# Reshaping a nanobody's interface with an aldo/keto reductase

A tyrosine on a strand of the target offered a binder both an aromatic ring to lean against and a hydroxyl for hydrogen bonding. Loops and a helical stretch made up most of the remaining site. The target was an aldo/keto reductase from Pseudomonadota, and the binder was a 126-residue nanobody. All structures and binding effects described here were computed, not measured.

Target sequence: MADEILAEAGYRVEGIQNHYSLLYRSSEQAGILDYCHDHGISFFAYMVLEQGALTGKYSPENPLPHGSIRAKIYNGMLAQLRDLTEKLAAIGQSHGATASDVAIAWAIAKGTTPIVGITKSHHIDGLLRAKGIVLTSEEIAELETLADAANVNTRGVWEREM

Starting nanobody: EVQLVESGGGLVQAGDSLRLSCTASGRTINLYIVAWFRQAPGKEREFVSVILPVFDVTDYADSVRGRFSISADSAKNTVYLQMNSLKPEDTAVYYCAVVNVESEPDERDPDDWDHWGQGTQVTVSS

Predicted complex (target, then binder):
């Protein structure tokens, strides 16, 4: 059994895998994060960067590529995300890191194990940097406040039941 | 690592329908963006369709739009390609491919996809 295999749909006894990010906190709100913590169950978070929307590299002036499925999902909310992505970048700068690193570090601070970029390409360095970032309680609260204030609506996107 | 097995290929007549399956093992398809590509003899691999199972958002190459439909069944860890109104030019080996859901691929570029199935042959006779 490969160590990275959490097998299908989070059915392994050691953990579950759910969508979790600053923009999508359903598992937290449903008490699943607390349940996993209390029972020694790993929570593996995917979509932590919302396919680049939380990296700060996209904006209404520089949107996701036209014709991509990512553009269909995220281009309409980029203006609403500006305060959040700017704060992620500012916190990143104070840690010698990027906005992406901070978003990943936030997910770690919430008690999850992010599943981000463990391919050969370019995400392994970001995970290593994020593991080295210790966010303060005030930084976490500020990010969550800005994420809530962004008021983006993910309900119009098809979400899979757990 | 994730492993992908395509099935459902075969020999059919023009105008027929066929459904391909791509079943993943080792990892859930919810961790990935999933695409179908095809390669006709003597040609380069070309994009057919893409799905992001987490959001159930899809797209298609213009040559198949309106005839092909991609879908996912997370409970079976399987992505389907329903191919209707098949034409001889649809004859190809069909591959499913995945890339991590956080990747930012050029969805139409085969080089941006990390894992591939071994393919299933579709032959459409006139």
């Amino acid at each position: 059994m490969a160590d990275e295999i959490l097998a299908e749909a989070g059915y392994r006894v050691e953990g579950i895998q759910n969508h979790y990010s600053l923009l999508y906190r359903s598992s937290e709100q449903a008490g699943i994060l607390d349940y996993c913590h209390d029972h020694g169950i790993s929570f593996f978070a995917y979509m932590v960067l919302e396919q680049g929307a939380l990296t700060g590299k996209y904006s209404p002036e520089n949107p996701l590529p036209h014709g991509s499925i990512r553009a269909k999902i995220y281009n309409g909310m980029l203006a609403q995300l500006r305060d959040l992505t700017e704060k992620l970048a500012a916190i990143g700068q104070s840690h010698g890191a990027t906005a992406s690193d901070v978003a990943i570090a936030w997910a770690i601070a919430k008690g999850t194990t992010p599943i981000v970029g463990i391919t050969k390409s370019h995400h392994i360095d970001g995970l290593l940097r994020a593991k080295g970032i210790v966010l303060t309680s005030e930084e976490i609260a500020e990010l969550e406040t800005l994420a809530d204030a962004a008021n983006v609506n993910t309900r119009g996107v098809w979400e899979r039941e757990m | 690592e994730v492993q992908l097995v395509e099935s459902g290929g075969g020999l059919v007549q023009a105008g027929d329908s066929l459904r391909l399956s791509c079943t993943a093992s080792g990892r859930t398809i919810n961790l990935y963006i999933v695409a179908w590509f095809r390669q006709a003899p003597g040609k380069e691999r070309e994009f057919v369709s893409v799905i992001l199972p987490v959001f159930d958002v899809t797209d298609y190459a213009d040559s198949v739009r309106g005839r092909f439909s991609i879908s996912a069944d997370s409970a079976k860890n399987t992505v389907y390609l329903q191919m209707n109104s098949l034409k001889p030019e649809d004859t190809a080996v069909y591959y499913c491919a995945v890339v991590n859901v956080e990747s930012e691929p050029d969805e139409r570029d085969p080089d941006d996809w990390d894992h591939w199935g071994q393919g299933t042959q579709v032959t459409v006779s006139s």

Numbering ran sequentially along each chain, without an antibody scheme. Of the nanobody's three binding loops, CDR1 lay against that tyrosine, Tyr46, CDR2 covered the target's helical Ile69, Lys72 and Ile73, and CDR3 reached the loop beginning at Met47. Each mutant was built on, and compared with, the best design so far, called the baseline.

## 1. E102I/S103Q

The E102I/S103Q mutant was predicted to bind the target far worse. In CDR3, Glu102 had hydrogen-bonded to the target backbone at Met47, Val48, Leu49 and Gln51, while Ser103 only grazed Arg70. The mutant could not be placed reliably. Isoleucine's side chain cannot accept hydrogen bonds, a plausible cause, although the two replacements were not separated.

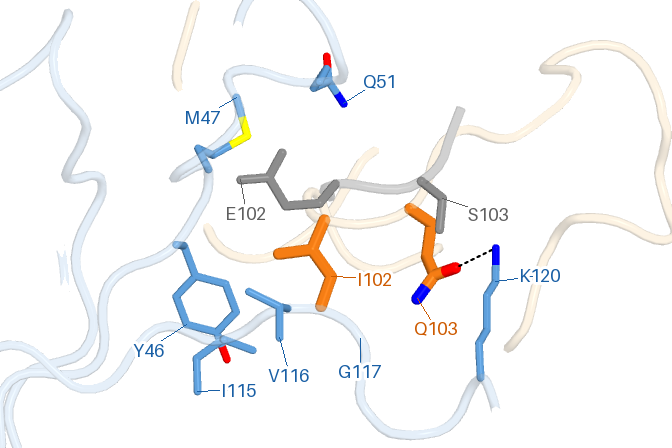
E102I/S103Q, with old side chains in gray, new ones in orange, and target residues including Tyr46, Met47 and Gln51 in blue. Only one of the repeated predictions is pictured each time, with dashes for its possible hydrogen bonds; a bond that most other predictions lack is treated as absent in the text.

## 2. T28V/S103T

On this prediction, T28V/S103T would make binding weaker. In CDR1, Val28 rested on target Gln17, which threonine had hardly reached, while position 103 still only brushed Arg70. Binder Asn30 gained a hydrogen bond to Tyr46, but binder Val50 lost contact with Ile69. These mixed changes offered no clear explanation.

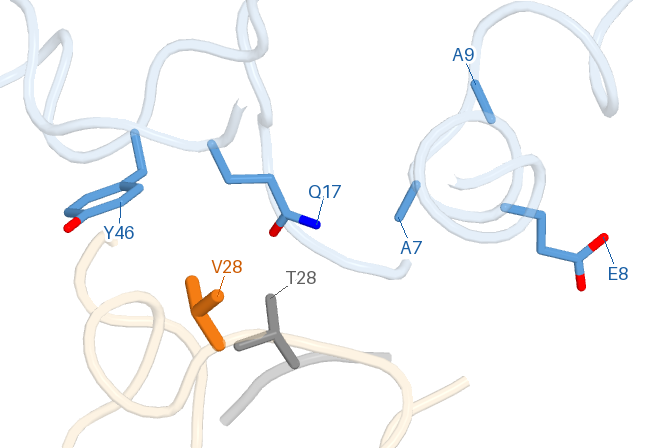
T28V with target Gln17 and Tyr46.

## 3. P53W/D56M

The modelled complex bearing P53W/D56M was likely looser than the baseline's. Neither CDR2 position had made steady contact before. Now Trp53 leaned on target Trp158 and Met56 on target Val157. The added contacts did not explain the decline, though losing proline's rigidity may have cost something.

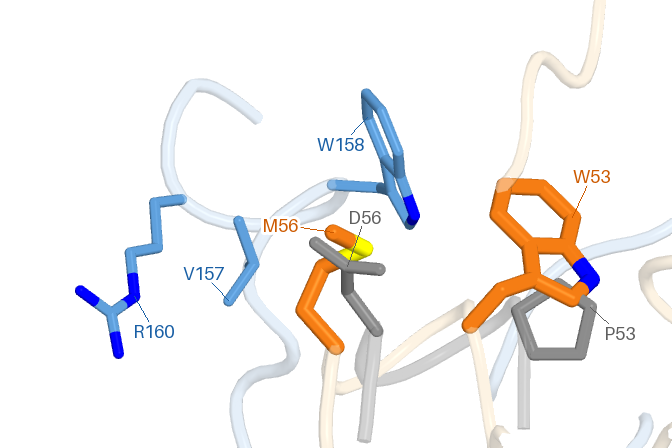
P53W/D56M with target Val157, Trp158 and Arg160.

## 4. P53R/D56A

The P53R/D56A mutant was expected to bind worse. These positions had no lasting contact with the target before or after. Since both pairs of replacements fared poorly, Pro53, Asp56 or both may have helped to shape CDR2.

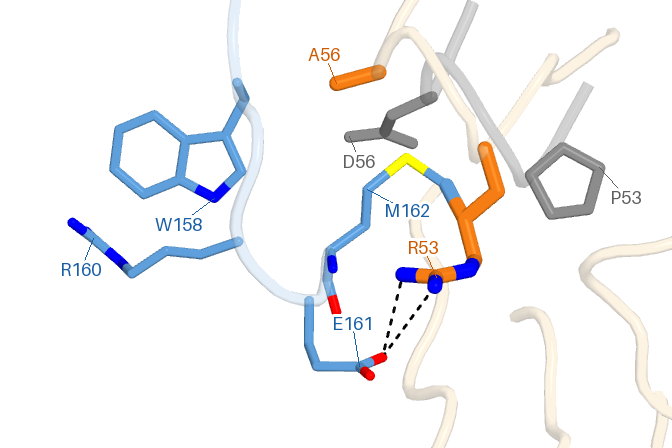
P53R/D56A with target Trp158, Arg160, Glu161 and Met162.

## 5. E104S/R108W

By computation, E104S/R108W made binding much weaker. Glu104 in CDR3 had formed salt bridges with target Lys57 and Arg70 and a hydrogen bond with Tyr58, whereas binder Arg108 had no steady partner. No trustworthy arrangement emerged for the mutant. A short, neutral serine presumably could not serve that positive patch, though the tryptophan may also have hurt.

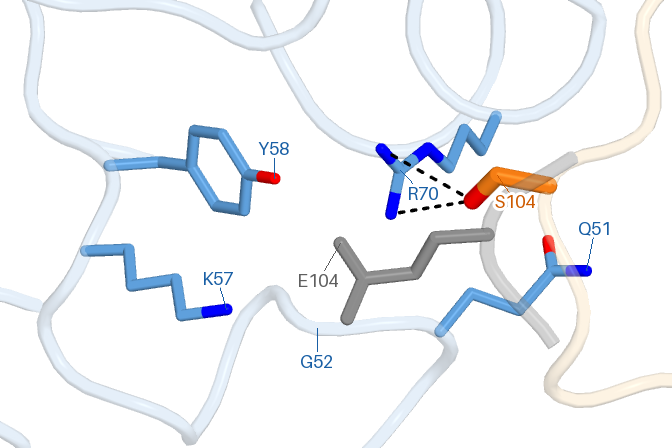
E104S with target Lys57, Tyr58 and Arg70.

## 6. L52R/D59Y

The complex with L52R/D59Y was predicted to be far looser. In CDR2, Leu52 had skimmed target Gln51, Ile69 and Ile73, and Asp59 had formed a salt bridge with Lys72. The mutant's position was too uncertain to assign contacts. Crowding by the long arginine, or loss of negative charge beside Lys72, could have been responsible. The starting design remained the baseline.

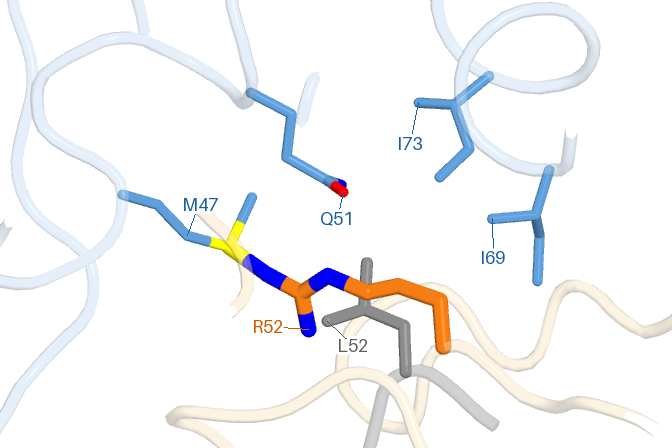
L52R with target Met47, Gln51, Ile69 and Ile73.

## 7. L31M/E102D

The L31M/E102D mutant was predicted to bind better, and it became the baseline. Met31 in CDR1 kept leucine's contacts with target Tyr46 and Ile115. Asp102 still hydrogen-bonded to the target backbone at Val48, Leu49 and Gln51, though no longer at Met47.

Elsewhere, binder Val54 gained contact with Met47 and a backbone hydrogen bond with Val157, binder Thr28 reached Tyr46, and the Asp59 salt bridge disappeared. The shorter acid may have let the nanobody settle closer, but neither replacement was tested alone.

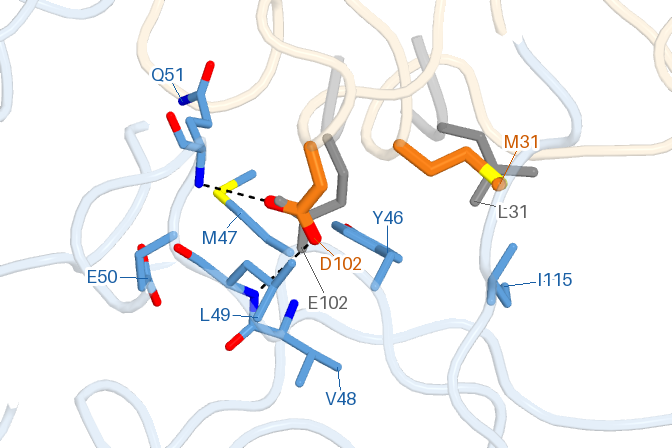
L31M/E102D with target Tyr46 through Gln51 and Ile115.

## 8. S103F

On this prediction, S103F would weaken binding. Ser103 had only brushed target His123, whereas phenylalanine lay against Thr119. Binder Phe55 and Val101 gained interactions, but Glu104 lost its contact with target Gly52. A bulky ring between the two CDR3 acids may have disturbed their fit.

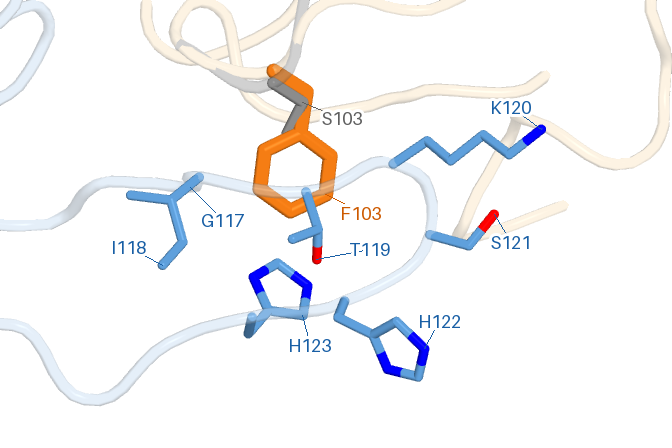
S103F with the target stretch from Gly117 to His123.

## 9. N30L/L52I

The modelled complex bearing N30L/L52I was about as tight as the baseline's, and the pair was not kept. Leu30 touched target Tyr46 and Trp158, as asparagine had. Ile52 retained target Gln51 and added Ile69, while other contacts came and went. Similarly sized side chains apparently did similar work.

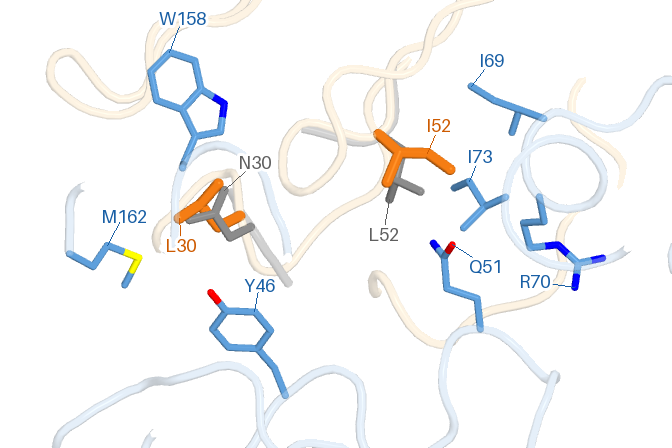
N30L/L52I with target Tyr46, Gln51, Ile69 and Trp158.

## 10. D59G

The D59G mutant was computed to bind worse. Asp59 by now only skirted target Gly67, Ile69 and Lys72, and glycine stayed marginally in touch with the last two. Among other shifts, binder Glu107 stopped resting on Ile69. Even without a salt bridge, the aspartate may have complemented Lys72's charge, or glycine may have made CDR2 too flexible.

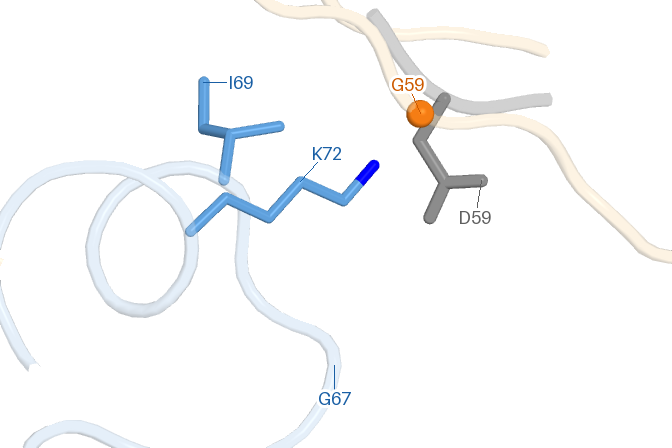
D59G with target Gly67, Ile69 and Lys72.

## 11. F55W/S103P

F55W/S103P was predicted to make binding much weaker. Trp55 in CDR2 kept phenylalanine's contacts with target Ile73 and Thr154 through Gly156, but lost Met47. Pro103 gained a backbone hydrogen bond with target Gly52, while binder Glu104 no longer lay against Gly52 or Arg70. Proline may have distorted CDR3, although the larger ring at 55 could have shared the blame.

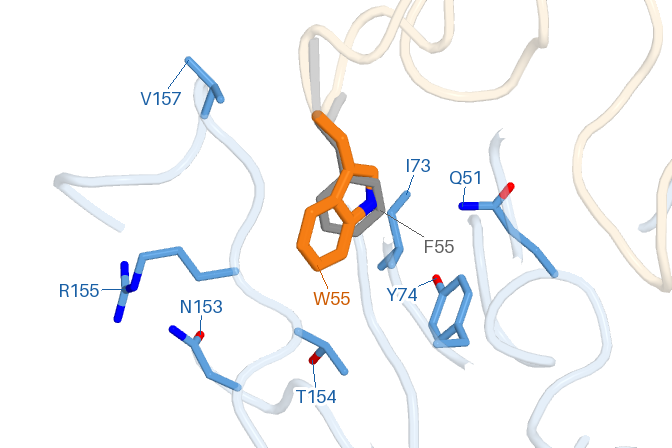
F55W with target Ile73, Tyr74, Thr154 and Arg155.

## 12. N100Y/E107W

The complex with N100Y/E107W was expected to be looser. In CDR3, Asn100 had touched target Gly117, whereas Tyr100 spread across Tyr46 and Ile115 through Gly117 and hydrogen-bonded to the backbone of Met47 and Ile115. Trp107 still met target Ile69 but lost glutamate's hydrogen bond to its backbone and the contact with Ser68. Those losses possibly outweighed anything the tyrosine offered.

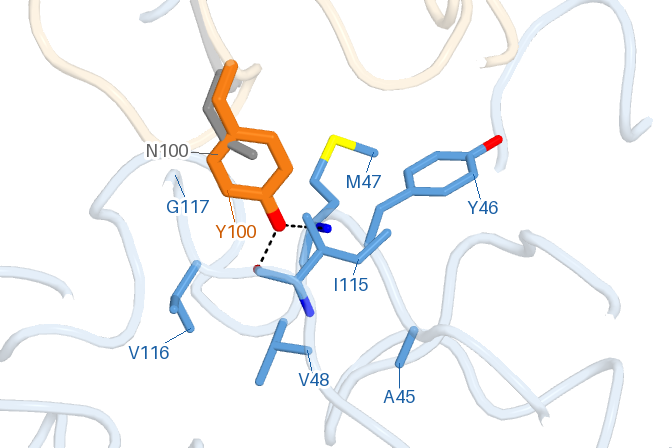
N100Y with target Tyr46, Met47 and Ile115 through Gly117.

## 13. T28S/M31E

The T28S/M31E mutant bound worse in the prediction. Thr28 had touched target Gln17 and Tyr46, with a backbone hydrogen bond to Gln17, but serine scarcely reached the glutamine. Glu31 occupied methionine's place against target Tyr46 and Ile115. Setting a charge on that largely nonpolar surface was plausibly costly, though either replacement could have mattered.

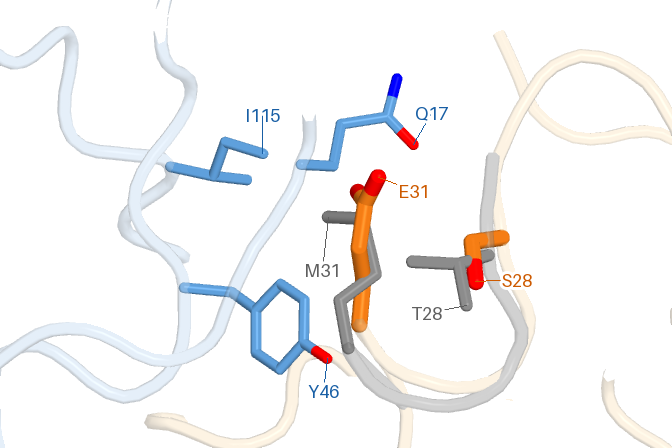
T28S/M31E with target Gln17, Tyr46 and Ile115.

## 14. V101P

On this prediction, V101P would make binding stronger, so it joined the baseline. Pro101 in CDR3 met target Met47 and Gln51 just as valine had, while binder Thr28 and Asn30 lost contact with Tyr46. Contacts therefore did not explain the gain. Proline restricts the backbone and may have held neighbouring Asp102 in a useful position.

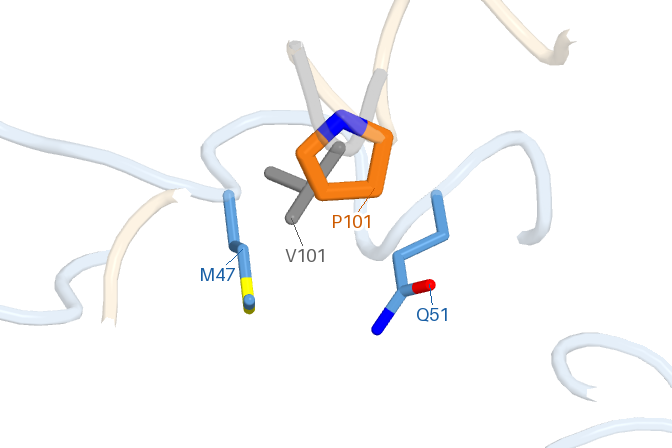
V101P with target Met47 and Gln51.

## 15. L52D/V54I

The modelled complex bearing L52D/V54I was likely tighter than the baseline's, and both CDR2 replacements were kept. Where leucine had made only glancing contacts, Asp52 hydrogen-bonded to target Gln51 and rested against Ile73. Ile54 preserved valine's contact with target Met47 and backbone hydrogen bond with Val157, and also reached Glu159. Binder Ile33 gained Ile69, and Phe55 traded Met47 for Tyr74. The new polar bond, the fuller packing or both may have helped.

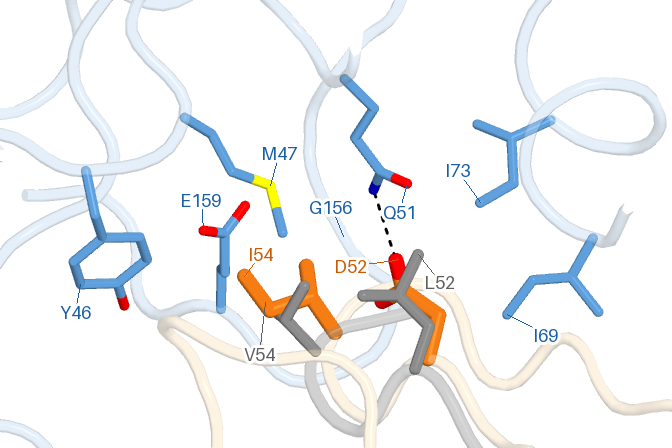
L52D/V54I with target Met47, Gln51, Ile73 and Glu159.

## The resulting design and its lessons

The best design carried L31M/L52D/V54I/V101P/E102D. It was predicted to bind far better than the starting nanobody, with a confidently modelled interface.

Final nanobody: EVQLVESGGGLVQAGDSLRLSCTASGRTINMYIVAWFRQAPGKEREFVSVIDPIFDVTDYADSVRGRFSISADSAKNTVYLQMNSLKPEDTAVYYCAVVNPDSEPDERDPDDWDHWGQGTQVTVSS

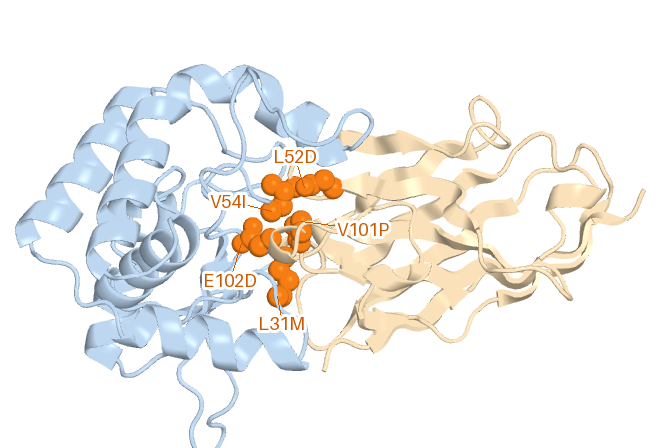
The whole final complex, with the target in pale blue, the binder in pale orange, and side chains differing from the start as orange spheres.

The predictions favored an acidic CDR3, with Asp102 accepting hydrogen bonds from the target backbone between Val48 and Gln51, Glu104 pairing with Lys57 and Arg70, and Glu107 bonding to the backbone of Ile69. Beside these acids, they preferred a rigid proline at 101 and a small serine at 103.

They also favored nonpolar binder side chains at 31, against Tyr46 and Ile115, at 54, against Met47, and at 55 and 57, along the helix. Position 52 accommodated leucine or isoleucine, and the best design placed a short hydrogen-bond acceptor there, facing Gln51.

The changes to avoid, mostly inferred from paired replacements, were removing the CDR3 acids or Asp59, replacing Pro53 and Asp56 together, and placing glutamate at 31 or arginine at 52. Every mutant that introduced a larger aromatic side chain was predicted to bind worse, even when the new ring added contacts.